# Fitting a minibinder to a stress-response A/B barrel protein

How does a binder grip a surface that offers mostly small, nonpolar side chains, bordered by charged ones? That is the problem posed by this site on a stress-response A/B barrel domain-containing protein from Burkholderiales. All structures and binding outcomes here are computed predictions, not laboratory measurements.

Target sequence: MTIRHVVLWRLHQPTEAERFAQELRSCAGIVPGMLGFEVAARSAHIDGSADVCLIASFADEAALRAYEQHPLHRRVSAALAPVRRERHAMDFEVPA

Starting 88-residue binder: SSEEEERRLEEFGERVYPRLSPREFRNLNAILFAIARENGEEDVVRFADSLTAAISDPEAREFLRRRFAGFPPEVREALEEILAALAR

Here is the predicted structure of the unmutated complex.
Amino acid sequence: MTIRHVVLWRLHQPTEAERFAQELRSCAGIVPGMLGFEVAARSAHIDGSADVCLIASFADEAALRAYEQHPLHRRVSAALAPVRRERHAMDFEVPA
Amino acid sequence: SSEEEERRLEEFGERVYPRLSPREFRNLNAILFAIARENGEEDVVRFADSLTAAISDPEAREFLRRRFAGFPPEVREALEEILAALAR
Repeated sequence: MTIRHVVLWRLHQPTEAERFAQELRSCAGIVPGMLGFEVAARSAHIDGSADVCLIASFADEAALRAYEQHPLHRRVSAALAPVRRERHAMDFEVPA
Repeated sequence: SSEEEERRLEEFGERVYPRLSPREFRNLNAILFAIARENGEEDVVRFADSLTAAISDPEAREFLRRRFAGFPPEVREALEEILAALAR
């Protein structure tokens, strides 16, 4: 079973969504067992309530935990924390 | 803890960002992202605490300016604009 990690953010200033997304992309591939890592700012011509989405896949729960505790992830997360109004996350198992 | 630090940073953002123009918002983000890339999360938290203190305390404001004296002129100018905005 792989782990899917989905996060949605709303930002204080929605026009900063692409910059926010670019900072998140620096975390791509930082741990063994990261099988997928996709980040997108909301497309301007498609309505939605969230500004940025991250969808990542991990080989197992240990890989997810290593990602969350990785020094680069912690630095990026700290810089992004003031920028976001809301953060909603869901981690779930998926058939391999 | 990392979770408590992020909550503090979220509260900082809620206090500061509504008071900024879009340009000041972008400038603050650029400063935070630069600190995170070159330093560490502890320095991001330290900067946020210093800026928060600088809102209401002129001595803290001068201390923050001195910490940034060696930074590029555009960064120092951006910081001054943010401080002026938060003093309003």

Each trial makes one or more substitutions in the template, meaning the best design so far.

## Trial 1: A30R

Q: Binder Ala30, in helix 2, has no lasting contact with the target. What would you expect from A30R?

A: Expect weaker binding. Arginine finds no steady partner either, and binder Glu41 stops packing against target Arg74. The cause may be indirect.

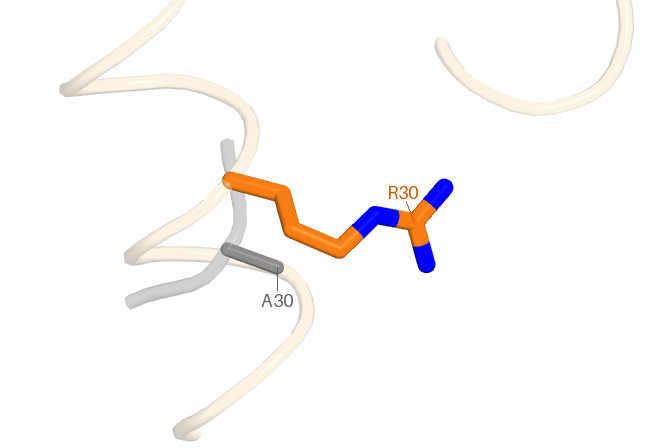
A30R, with no target residue near enough to draw; close-ups show the old side chain in gray, the new in orange and target residues in blue. Throughout, dashed lines are the polar contacts of just the one model drawn; the text goes by what most predictions agree on, which may be fewer bonds.

## Trial 2: L32F

Q: Binder Leu32, in helix 2, rests against target Pro82. Would L32F be a step backward?

A: Yes, predicted binding worsens greatly, and the binder cannot be placed reliably. Phenylalanine is also nonpolar, so the trouble is probably its size or shape.

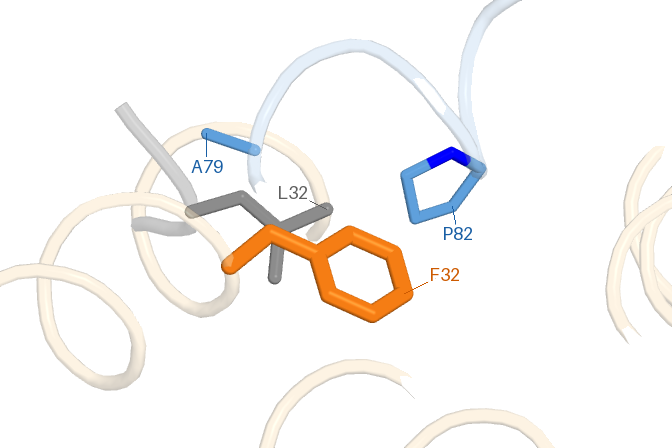
L32F beside target Ala79 and Pro82.

## Trial 3: L9Q

Q: Binder Leu9, in helix 1, covers target Ala78, Ala81 and Pro82. Does the L9Q variant bind more tightly or more loosely than the template?

A: Far more loosely, by prediction, with no dependable binding arrangement. These nonpolar side chains likely offer glutamine's amide nothing to replace the water it would shed.

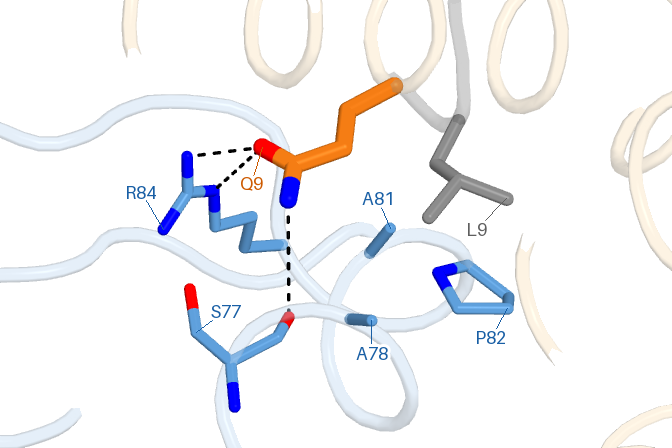
L9Q with target Ala78, Ala81, Pro82 and neighbours.

## Trial 4: F33H

Q: Binder Phe33, in helix 2, lies against target Glu23, Ala79, Leu80 and Val83. Does F33H give the target a stronger partner?

A: No, a weaker one is predicted. Histidine loses Val83 while keeping the rest, and other contacts lapse, including the salt bridge from binder Arg37 to target Glu23. A smaller, more polar ring probably fills this space less well.

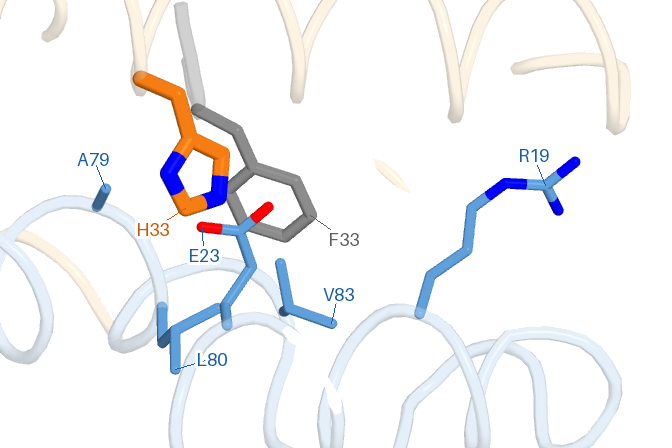
F33H among target Arg19, Glu23, Ala79, Leu80 and Val83.

## Trial 5: L9F

Q: What affinity change is expected from L9F, which replaces the leucine covering target Ala78, Ala81 and Pro82?

A: A large decrease, and no trustworthy complex emerges. Together with L9Q, this suggests that the position needs leucine's shape as well as its nonpolar character.

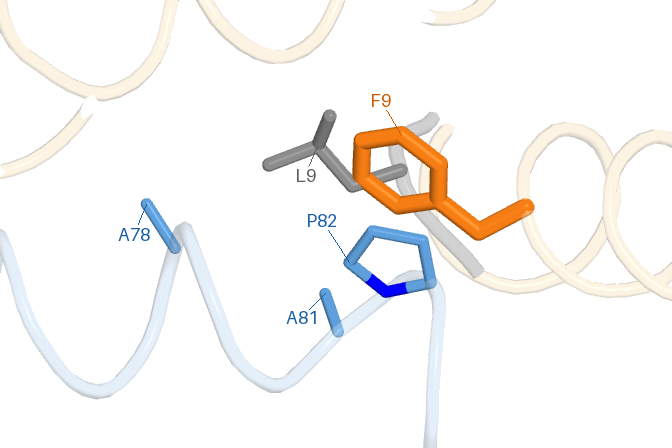
L9F facing target Ala78, Ala81 and Pro82.

## Trial 6: E10L and A36D

Q: Binder Glu10, in helix 1, touches target Ala81 and forms a salt bridge with Arg84. Binder Ala36, in helix 2, meets target Arg75. What would you expect from E10L with A36D?

A: Expect much weaker binding, with the binder's placement uncertain. Either the lost salt bridge or crowding by aspartate could be responsible; this trial cannot separate them.

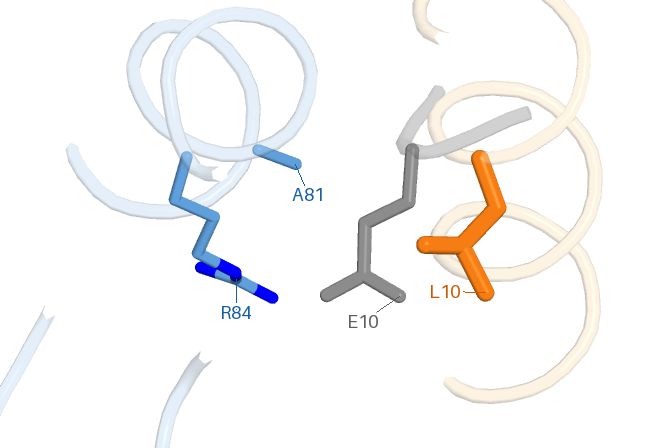
E10L near target Ala81 and Arg84, with the variant overlaid on the template's pose.

## Trial 7: R37E

Q: Binder Arg37, in helix 2, forms a salt bridge with target Glu23. Would R37E be a step backward?

A: No, the prediction is more like standing still. Glutamate gives up the bridge and only grazes target Arg75, so that charge pair appears dispensable. The template keeps Arg37.

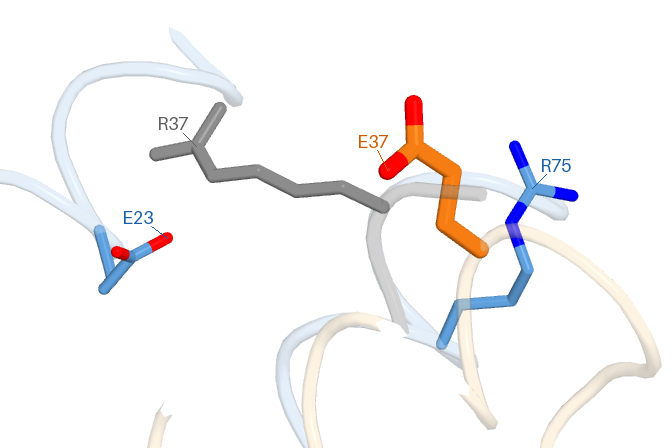
R37E with target Glu23 and Arg75.

## Trial 8: L32R

Q: With L32R replacing the leucine against target Pro82, is binding tighter or looser?

A: Much looser, as modelled, and the complex is poorly defined. A long, charged side chain probably fits badly against proline's nonpolar ring.

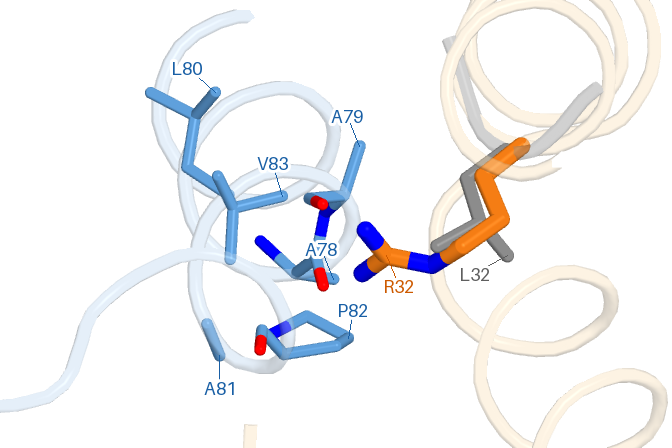
L32R along target Ala78 through Val83, with the variant overlaid on the template's pose.

## Trial 9: E14R

Q: Binder Glu14, in helix 1, leans on target His12. Does E14R give the target a stronger partner?

A: Yes, a much stronger one is predicted, and E14R enters the template. Arginine only brushes His12, so the contacts do not explain the gain.

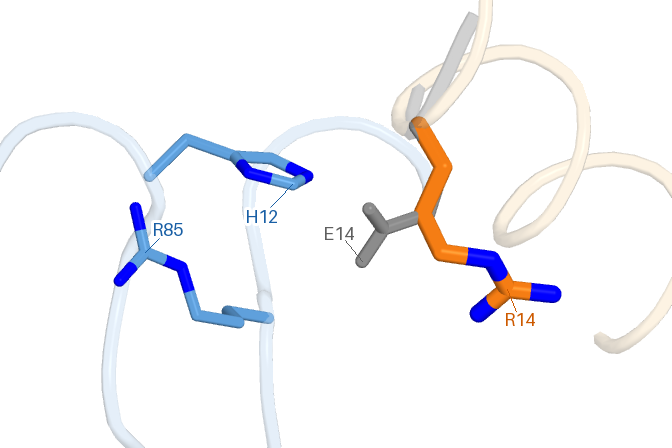
E14R near target His12 and Arg85.

## Trial 10: G13R and V44Y

Q: Binder Gly13, in helix 1, skims target His12 and Pro82, while binder Val44, in helix 3, sits against target Ala78. What affinity change is expected from G13R with V44Y?

A: A large decrease, with no convincing docking. Both substitutions add bulk close to the target, and either might push the surfaces apart.

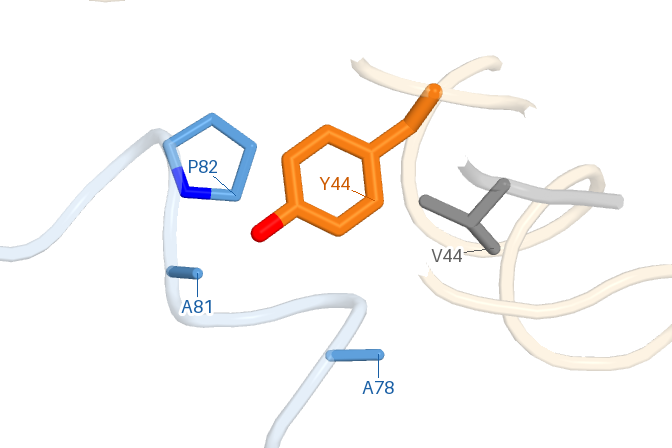
V44Y with target Ala78, Ala81 and Pro82.

## Trial 11: T52L

Q: Binder Thr52, in helix 3, makes no persistent contact with the target. What would you expect from T52L?

A: Expect weaker binding. Leucine makes no such contact either, so the interface offers no explanation.

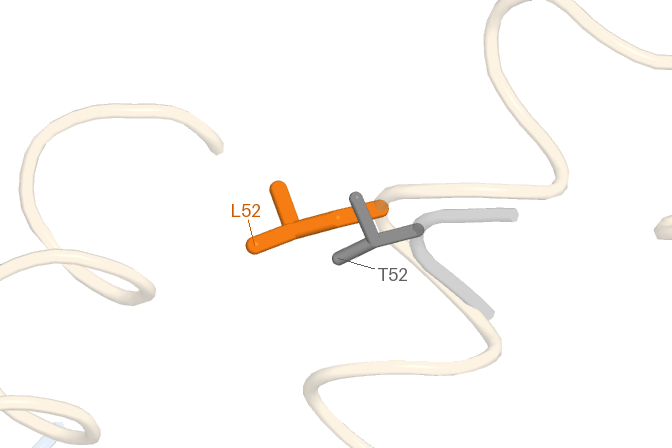
T52L, with no target residue close enough to show.

## Trial 12: E10L

Q: Binder Glu10 now packs against target Ala81 and Arg84, still pairing with the latter's charge. Would E10L alone be a step backward?

A: Yes, computed binding worsens sharply. Leucine keeps the packing but cannot form the salt bridge. Binder Glu6 also loses its hold on target Ser77, and binder Phe25 leaves target His12. The charge pair probably helps position helix 1.

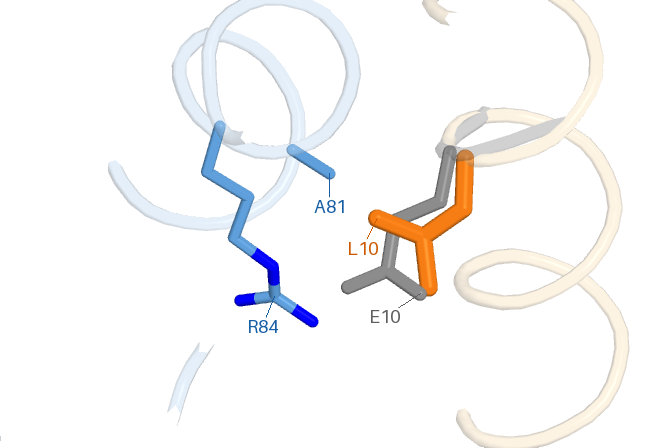
E10L beside target Ala81 and Arg84.

## Trial 13: I82V

Q: Binder Ile82, in helix 5, has no steady contact with the target. Does the I82V variant bind more tightly or more loosely?

A: More tightly, by prediction, so I82V joins the template. Valine also stays off the interface, but hydrogen bonds appear from binder Asn29 to target Glu16 and, through a backbone group, between binder Asn39 and target Arg75. Removing a methyl group may let the binder's helices settle differently.

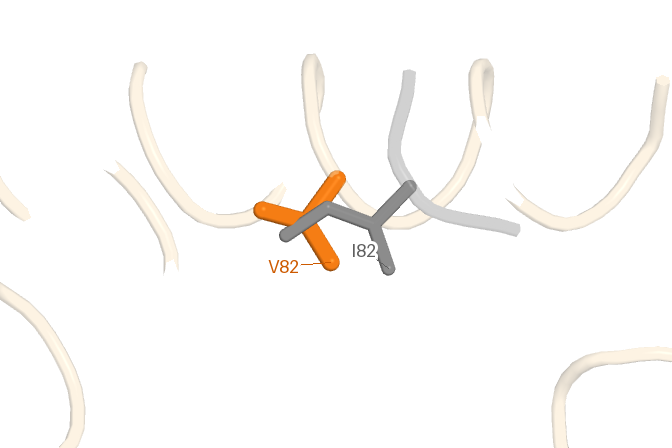
I82V, with no target residue within drawing range.

## Trial 14: L9F

Q: In the updated template, does L9F, replacing the leucine on target Ala78, Ala81 and Pro82, give a stronger partner?

A: No, a far weaker one is predicted, again without a reliable placement. The ring apparently still does not fit.

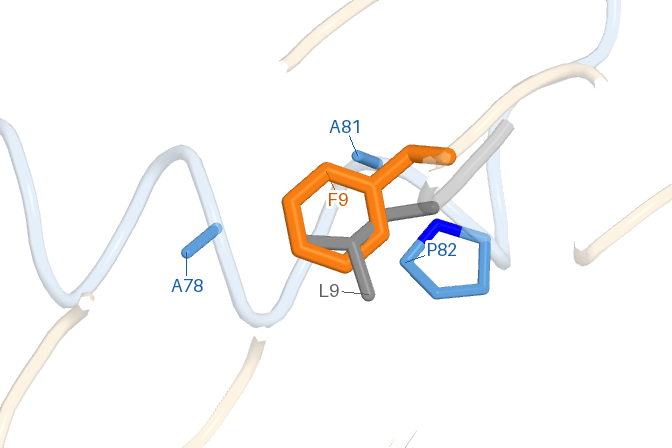
L9F against target Ala78, Ala81 and Pro82.

## Trial 15: R26D and L32S

Q: In helix 2, binder Arg26 touches target Glu16, and binder Leu32 touches target Pro82. What affinity change is expected from R26D with L32S?

A: A large decrease, leaving the binding geometry unresolved. Aspartate may repel Glu16, and serine may leave Pro82 uncovered, but neither effect is isolated.

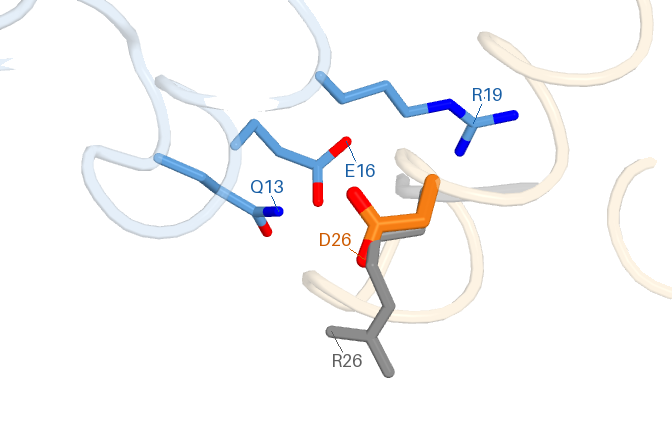
R26D near target Gln13, Glu16 and Arg19, with the variant overlaid on the template's pose.

## Trial 16: A36G

Q: Binder Ala36 now packs against target Arg75 and shares a backbone hydrogen bond with it. What would you expect from A36G?

A: Expect much weaker binding. The hydrogen bond survives, but the packing goes. Elsewhere, binder Tyr17 trades a hydrogen bond to target His12 for contact with Pro82 and Val83, among other shifts. Glycine's flexibility may also loosen helix 2.

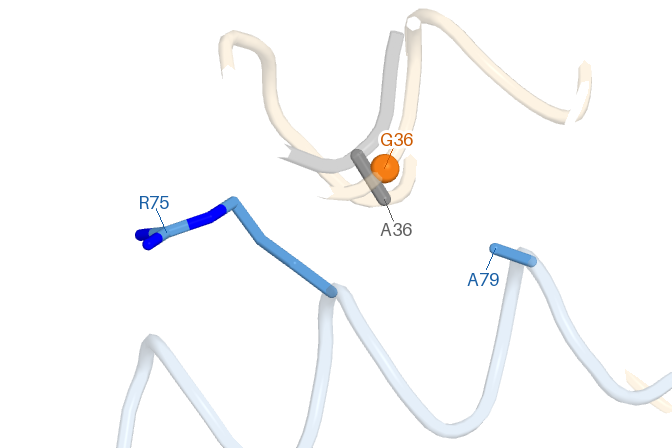
A36G with target Arg75 and Ala79.

## Trial 17: F25S and R26A

Q: In helix 2, binder Phe25 contacts target His12, Gln13 and Val83, while binder Arg26 contacts target Glu16. Would F25S with R26A be a step backward?

A: No, a predicted step forward, and both enter the template. Serine keeps only Gln13, and alanine still meets Glu16. Binder Tyr17 gains packing on target Pro82 and Val83, and binder Glu6 on target Ala81, although hydrogen bonds to target His12 and Gln13 disappear. Less bulk may permit a closer fit, but Tyr17 shifts similarly with A36G, so that movement alone is no explanation. Neither substitution can take sole credit.

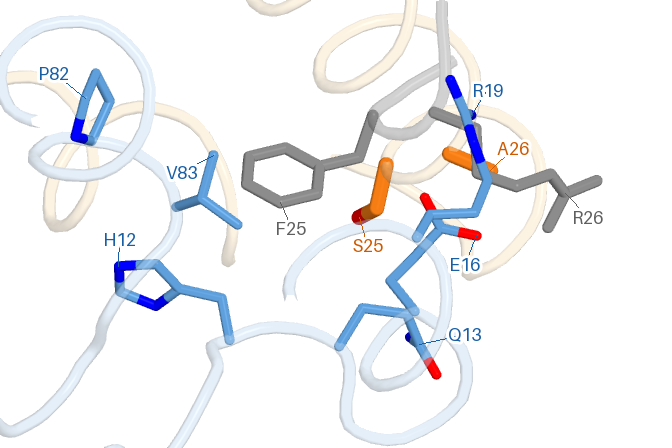
F25S and R26A with target His12, Gln13, Glu16, Val83 and neighbours.

## Trial 18: L32K and A36R

Q: Binder Leu32 rests on target Pro82, and binder Ala36 shares a backbone hydrogen bond with target Arg75. With L32K and A36R, is binding tighter or looser?

A: Far looser, as computed, and the binder finds no well-defined position. Lysine may suit Pro82 as poorly as arginine does, and the new Arg36 may crowd or repel Arg75. Either could suffice.

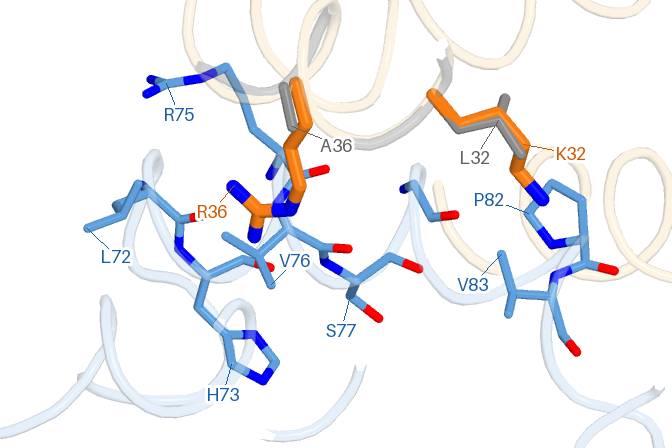
L32K and A36R near target Arg75, Ala79, Pro82 and neighbours, with the variant overlaid on the template's pose.

## Trial 19: F33H and A36Q

Q: Binder Phe33 now contacts target Arg19, Glu23, Leu80 and Val83, and binder Ala36 keeps its backbone bond with target Arg75. Does F33H with A36Q give a stronger partner?

A: No, a much weaker one is predicted. Histidine retains only Glu23. Glutamine packs against Arg75 and Ala79 but loses the hydrogen bond, and other contacts lapse, including binder Val44 with target Ala78. F33H alone hurts an earlier template, so it probably contributes; glutamine's share is unknown.

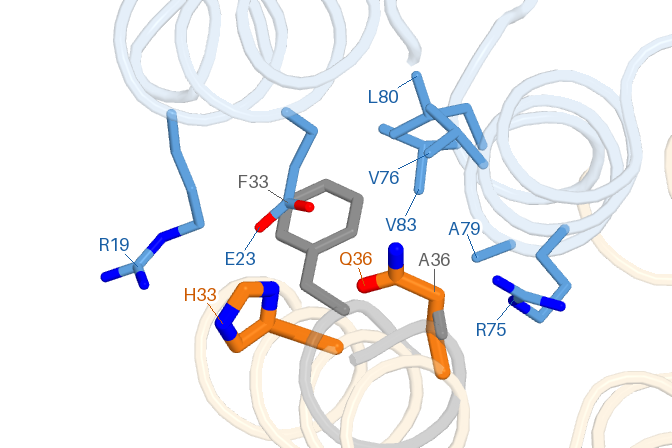
F33H and A36Q among target Glu23, Arg75, Ala79, Leu80, Val83 and neighbours.

## What this target wants

The best design comes from trial 17 and carries E14R, F25S, R26A and I82V. It is predicted to bind far better than the start, with a confidently modelled interface.

Final sequence: SSEEEERRLEEFGRRVYPRLSPRESANLNAILFAIARENGEEDVVRFADSLTAAISDPEAREFLRRRFAGFPPEVREALEEVLAALAR

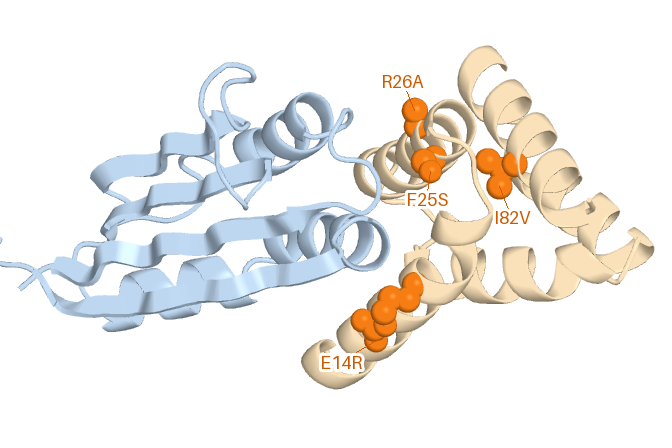
The final complex, with the target in pale blue, the binder in pale orange and side chains that differ from the start as orange spheres.

The predictions favor closely fitted nonpolar side chains over the target's Ala78 to Val83 stretch: leucine at binder positions 9 and 32, and phenylalanine at 33. Binder Phe12, Tyr17 and Val44 add to this cover.

Around the edge, they favor glutamate at binder position 10, paired with target Arg84, and alanine at 36, against target Arg75. Binder Glu6, Asn29 and Asn39 supply hydrogen bonds, whereas the Arg37 salt bridge seems optional. Arg14, Val82 and the small Ser25 and Ala26 pair are also favored in the binder, for less certain reasons.

The predictions argue against aromatic bulk or polar groups at binder positions 9 and 32, histidine at 33, glycine at 36, leucine at 10, and enlarging 13 and 44 together. Even positions without steady target contact, such as 30 and 52, can cost predicted affinity when changed.